Engineer: The target is the NERD domain-containing protein from Massilia sp. YMA4.

Target sequence: MNDWFSRHLLPYVAICQAPGSFAPLFRGAVKRPDFLMLVEGVGLLAIDAKNKKCSHGFTLELETELKKAVAFERLFRLPLWYAFSDCDAGMDGWYRISALKAVEVGMTRTATDSKLAFLAIELKHFEHIRIPADLAKLYTHRAGRYERLRDLGG

Starting minibinder: GREARRRFADRHPDIGYDELEEIADLARGMDPDELAAFRAEVPDFFAAIFALRNGISGEWPEVMAAARRNPELARLVRERAEDLVELLASQ

A model of the two together, with the target as the first chain:
């Protein structure tokens, strides 16, 4: 993921992942994201990168992922996006879903071996990010108007 | 308690009171070692947030070094992140 950000000259901070640099609270109660990123037209947000096999979408565990992501958003007042790479398809392009959208559209399932609850999320609910312009898809058609409105106000 | 949370909210109006109560519940569940590690990490995380907002980006060691050289970012970290950590520790 950070190679993709660097190749496209995107403003980001790669969060330190060394075990001694972050508290058990970040491991136990609050999600530690992999990146902070500043997306033009969207703002400052956090990214948690996942490299998984895509079979018809992706999965997220409720207790170990999504609850901690919500805790992160409340503590730091930043949106968190999950960034999925298909481990079978290589490193180009990735699928984005916000933690809020994942909770909204995911189907709750129980793992047969661990008995842990997880969300199964169909691929259609993700945004496919191939180029930097795709990061602001919610704002792509309106980014120019938003900038012009800001200019008129200033 | 509740009084401390209200004083914090007055100094940091961008954090909702209900969210402070939820976060305080998390802090009450921490042992002393977890809380101490959390105290060490939160200021650096806010330093990264403030650095990115001020056009400083990249890998963690480079961002932390640049943030430490910037007295204004160090002040912002102290005013926000250390207040939050002290509030959580007082719950």
């Amino acid at each position: 993921m950070n190679d993709w950000f660097s190749r496209h000259l995107l403003p980001y901070v790669a969060i330190c992942q060394a075990p001694g640099s972050f508290a058990p609270l970040f491991r136990g109660a609050v999600k530690r994201p992999d990146f902070l990123m500043l997306v033009e037209g969207v703002g400052l947000l956090a990214i948690d990168a996942k490299n998984k096999k895509c079979s018809h979408g992706f999965t997220l565990e409720l207790e170990t992922e999504l609850k901690k992501a919500v805790a992160f958003e409340r503590l730091f007042r930043l949106p968190l996006w999950y960034a999925f790479s298909d481990c079978d398809a290589g490193m180009d392009g990735w699928y984005r879903i916000s933690a809020l959208k994942a909770v909204e559209v995911g189907m709750t399932r129980t793992a047969t071996d661990s008995k842990l609850a997880f969300l199964a999320i169909e691929l259609k609910h993700f945004e496919h990010i191939r180029i930097p312009a795709d990061l602001a898809k919610l704002y792509t058609h309106r980014a120019g108007r938003y900038e012009r409105l800001r200019d008129l106000g200033g | 308690g509740r009084e401390a949370r209200r004083r914090f909210a007055d100094r940091h109006p961008d954090i909702g009171y209900d969210e402070l109560e939820e976060i305080a519940d998390l802090a009450r569940g921490m042992d002393p070692d977890e809380l101490a590690a959390f105290r060490a990490e939160v200021p650096d995380f806010f330093a990264a947030i403030f650095a990115l907002r001020n056009g400083i980006s990249g890998e963690w060691p480079e961002v932390m070094a640049a943030a430490r050289r910037n007295p204004e970012l160090a002040r912002l970290v102290r005013e926000r992140a250390e207040d939050l950590v002290e509030l959580l520790a007082s719950q």

Analyst: All structures and binding effects here are computed predictions, not laboratory measurements.

Engineer: What happens when the binder gets L26->P, F38->W and L84->I?

Analyst: The variant ranks far lower. Originally, F38 in helix 3 rests against target L25 and L75, while L26 in helix 2 and L84 in helix 5 only graze the target. No reliable pose emerges afterward. Proline may disrupt helix 2, or tryptophan may be too bulky, but the effects cannot be separated. The starting design remains the baseline.

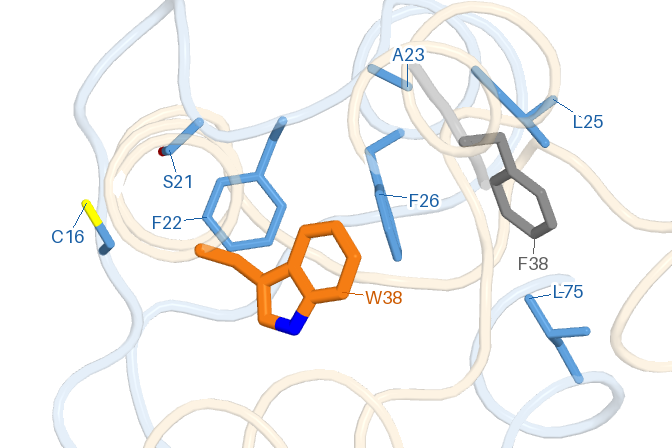
F38->W, overlaid on the earlier pose near target F22, L25 and L75, with the old side chain gray, the new one orange and target residues blue. These views use one predicted model apiece and draw its polar contacts as dashes; a bond that most other predictions lack is treated as absent in the text.

Engineer: How about L26->V with R80->Y?

Analyst: The modelled interaction gets stronger, making this the baseline. Where leucine skimmed target A29, V30 and A71, valine settles against target A71, R74 and L75, suggesting that a compact hydrophobic group suits that helix face. Binder E22 switches its salt bridge from target R74 to R77, displacing binder E19's, and binder E34 gains a hydrogen bond to the target A29 backbone. Position 80 in helix 5 has no lasting contact either way, but could contribute through the fold.

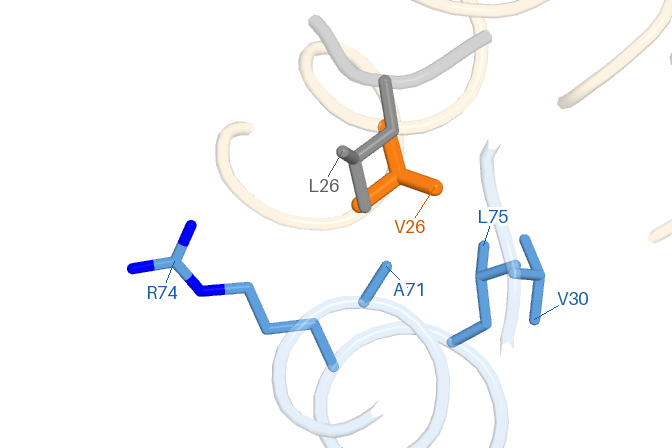
L26->V, with the old binder overlaid on the new pose, beside target V30, A71, R74 and L75.

Engineer: And G58->I?

Analyst: It is predicted to bind much worse, so the baseline stays. This binder loop glycine makes backbone hydrogen bonds with target strand residues Y12 and A14. With isoleucine, the model cannot place the binder reliably. The pairing probably needs glycine's small size or its unusual backbone freedom.

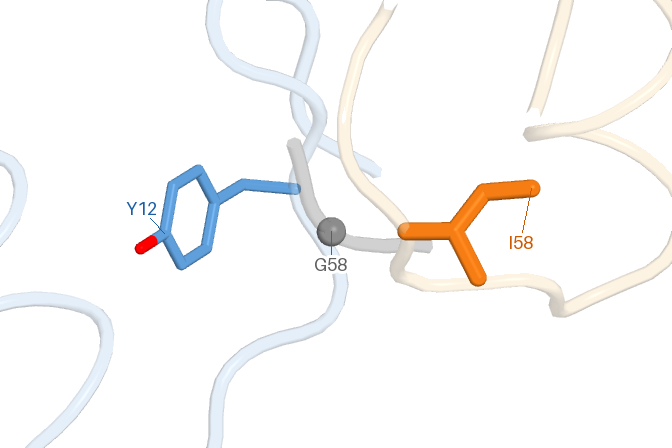
G58->I beside target Y12.

Engineer: What does A74->L do in the binder?

Analyst: The ranking is essentially unchanged, and alanine stays. Neither side chain at this helix 5 position engages the target consistently, so the added hydrophobic bulk apparently has nothing to bind.

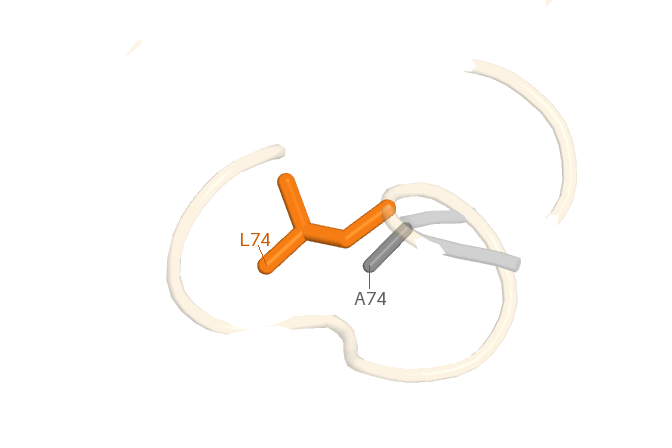
A74->L, with no target residue close enough to show.

Engineer: What about A47->L, E59->P and V77->A together?

Analyst: That variant comes out ahead in the prediction and becomes the baseline. Binder loop residue E59 gives up a hydrogen bond to target N2, and proline only brushes target A14. Binder positions 47 in helix 3 and 77 in helix 5 form no regular contacts before or after. Elsewhere, binder I23, E41 and V42 gain contact with target R77, F22 and F76, respectively. Proline might stiffen the loop beside binder G58, though no single mutation can be credited.

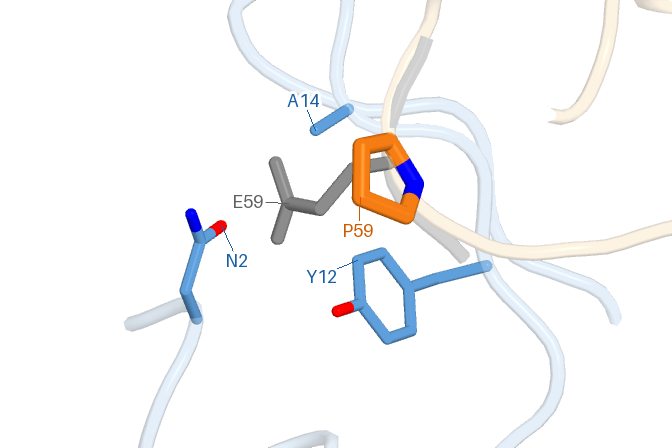
E59->P near target N2, Y12 and A14.

Engineer: How does reversing a charge with E34->R fare?

Analyst: It ranks about level, leaving the baseline as it is. In helix 3, glutamate lies against target G28 and hydrogen-bonds to the target A29 backbone. Arginine makes only glancing contact with target P24, R27 and A29, so that bond seems dispensable.

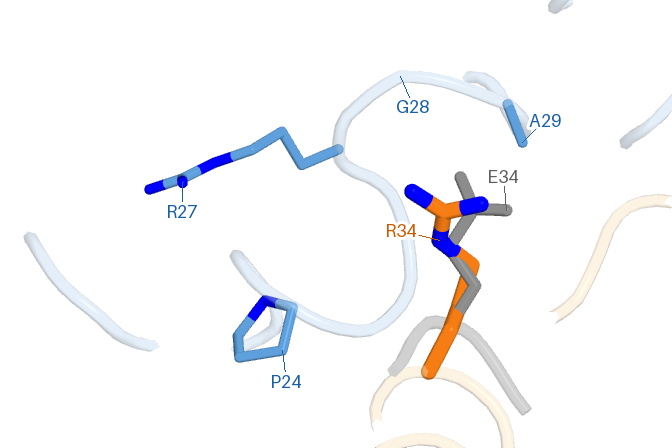
E34->R near target P24, R27, G28 and A29.

Engineer: Suppose we combine L52->Y and S57->V?

Analyst: The modelled interface deteriorates sharply, and neither is kept. L52 in helix 3 nestles among target P11, Y12, V13, L36, M37, L38 and L44. Tyrosine keeps those neighbors and adds hydrogen bonds to the target backbone at P11 and L38. In the loop, serine sat against target P11 and Y12, whereas valine just skims target Y12 and V13. Binder E19, E22 and I23 lose target R77, which binder D14 and I15 pick up. Crowding by either larger side chain may shift the binder, at a cost the new bonds do not repay.

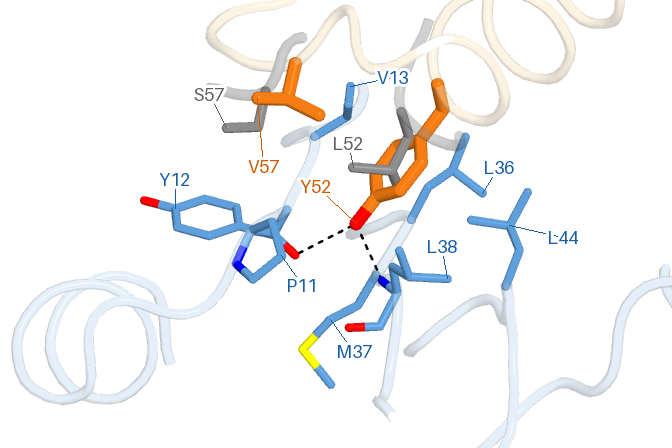
L52->Y and S57->V among target P11, Y12, V13, L36, M37, L38 and L44.

Engineer: What comes of F38->M with P59->M?

Analyst: The variant falls far behind in the prediction, so the baseline holds. Binder F38 had been lying against target L25, L75 and F76, with binder P59 lightly touching target A14. Now there is no dependable pose. Flexible methionine might replace the aromatic ring poorly, loosen the loop, or both.

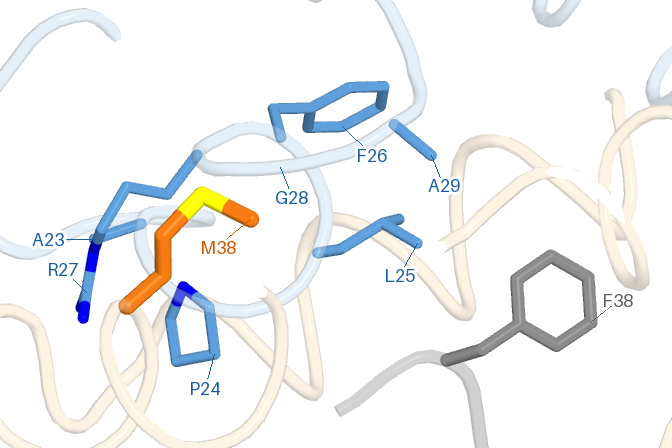
F38->M, overlaid on the earlier pose near target A23, P24, L25, F26 and A29.

Engineer: And L88->V by itself?

Analyst: The modelled interface improves, and valine joins the baseline. Leucine in helix 5 presses against target L75, which valine hardly reaches. Less contact does not itself explain the gain, though the shorter side chain may let neighboring helices seat more comfortably.

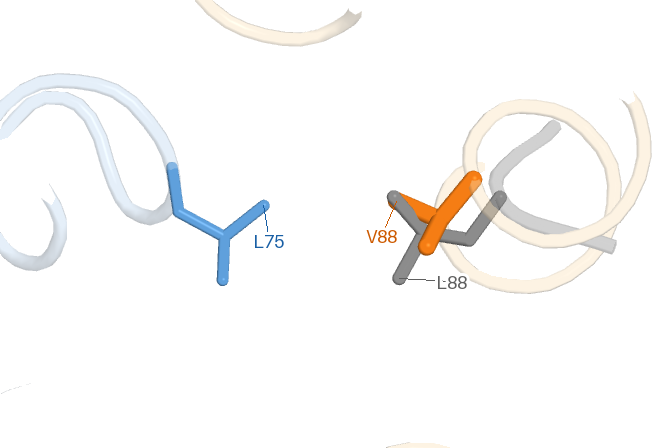
L88->V beside target L75.

Engineer: What about shortening another side chain with V42->A?

Analyst: Predicted binding hardly moves, and valine is retained. Alanine in helix 3 loses valine's contact with target F76, but binder F38 picks up that ring, perhaps compensating.

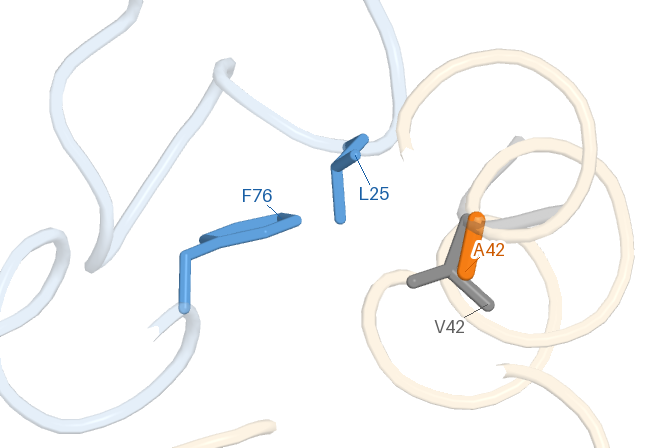
V42->A near target L25 and F76.

Engineer: How do R5->I and F46->L perform?

Analyst: They rank much like the baseline, which stays. Position 5 in helix 1 has no persistent target contact with either residue. In helix 3, leucine meets target F76 as phenylalanine did, suggesting that aromaticity is optional there.

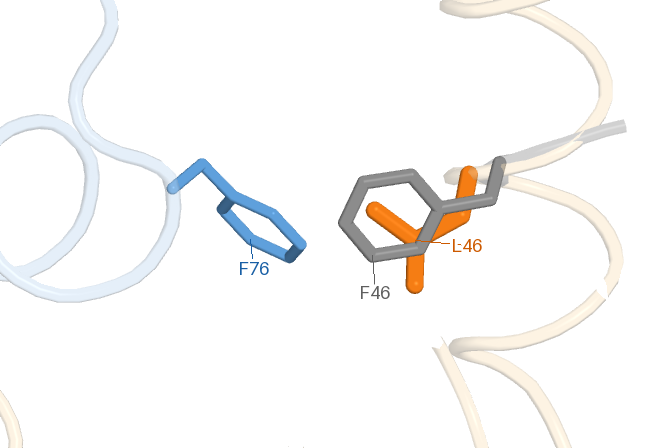
F46->L beside target F76.

Engineer: What is the effect of E22->T?

Analyst: The modelled interaction gets weaker, so glutamate stays. From helix 2, it leans on target R74 and forms a salt bridge with target R77. Short, neutral threonine keeps only the R74 contact, and binder E19 and I23 also lose target R77. Binder D14 gains a salt bridge to that arginine, apparently an inadequate substitute.

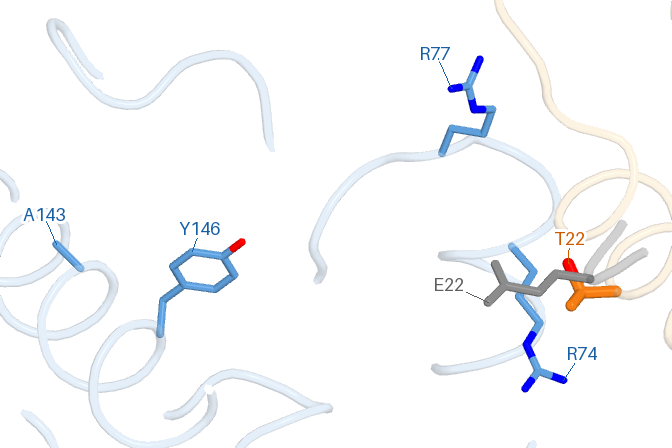
E22->T near target R74, R77, A143 and Y146.

Engineer: And D10->E with D18->E?

Analyst: The prediction shows no real difference, and neither is adopted. These binder positions, in helices 1 and 2, keep their negative charge and lack stable target contacts at either length.

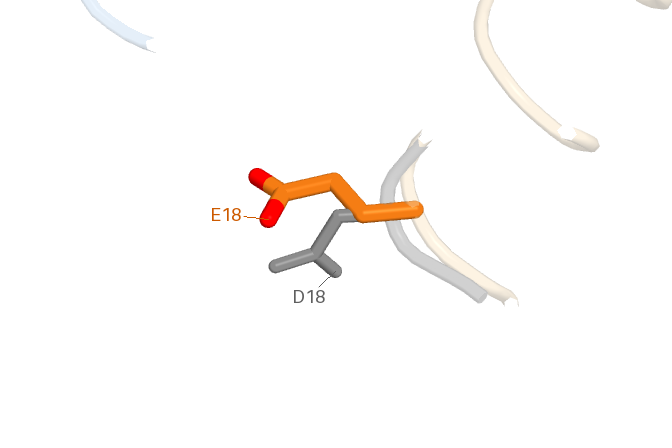
D18->E, with no target residue within drawing range.

Engineer: What about A24->R, G29->A and F46->L?

Analyst: The variant ranks roughly even, so the baseline is unchanged. In binder helix 2, position 24 still has no sustained contact, while the new methyl at 29 just reaches target A29. Binder L46 again preserves contact with target F76. Target L36 trades binder F45 for binder I49, with no evident net effect.

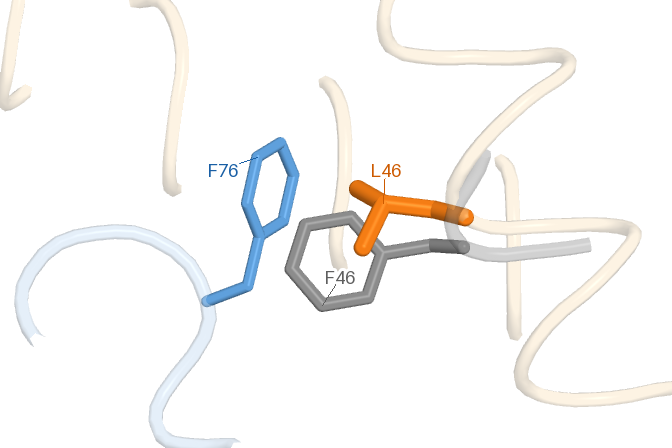
F46->L next to target F76.

Engineer: What does F38->W do alone?

Analyst: It is predicted to bind far worse, and phenylalanine stays. Tryptophan keeps target L25 and L75 and adds F76. However, binder F45 loses target L36, and binder E22's salt bridge moves from target R77 to R74 as binder E19 takes over R77. Similar shifts occur harmlessly in other variants, so the contacts do not fully explain the drop. The larger ring may simply fit poorly.

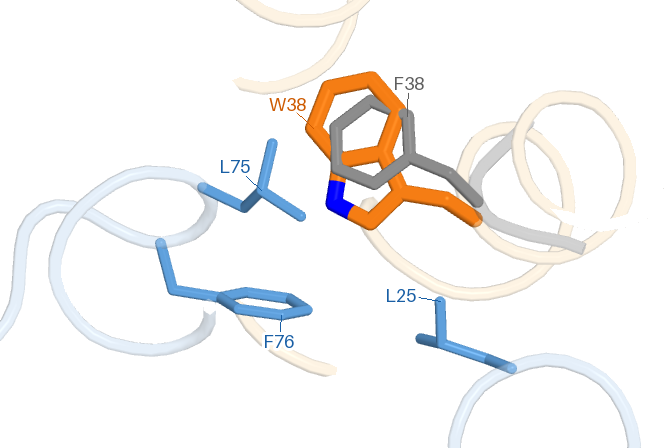
F38->W among target L25, L75 and F76.

Engineer: Which design is best overall?

Analyst: The baseline carrying L26->V, A47->L, E59->P, V77->A, R80->Y and L88->V ranks far higher than the start, with a confidently predicted interface.

Final sequence: GREARRRFADRHPDIGYDELEEIADVARGMDPDELAAFRAEVPDFFLAIFALRNGISGPWPEVMAAARRNPELARLAREYAEDLVELVASQ

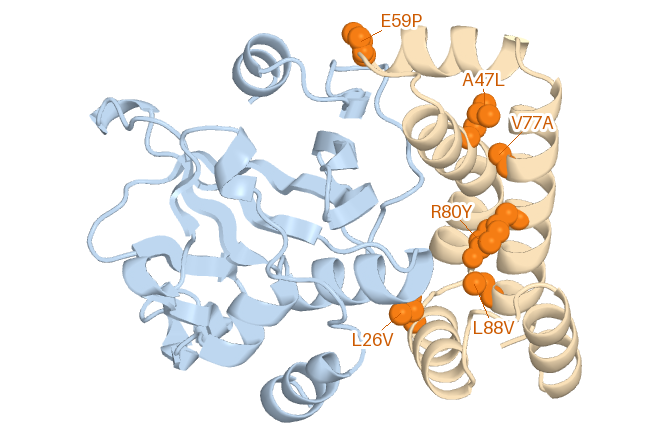
The final complex, with the target pale blue, the binder pale orange and side chains that differ from the start as orange spheres.

Engineer: What does this target want from a binder?

Analyst: The predictions favor a closely fitted hydrophobic face along binder helix 3. That means phenylalanine at 38 against target L25 and L75, and probably leucine at 52 against the target strands. Binder F45 and I49, never varied, cover the surface around target F72, F76, L44 and L78, while binder position 46 accepts phenylalanine or leucine.

In the following binder loop, they favor glycine at 58 for backbone pairing with target Y12 and A14, flanked in the best design by S57 and P59. Binder W60 extends that pairing. Near target L75, compact valine is favored at binder position 88 and probably 26, and glutamate at binder position 22 suits target R77.

The predictions argue against tryptophan at 38, a bulky branched residue at 58 and threonine at 22. Proline at 26, isoleucine at 84, methionine at 38 or 59, tyrosine at 52 and valine at 57 are suspect, but appear only in combinations. Extra contacts alone do not guarantee better predicted binding, and fit seems to matter more.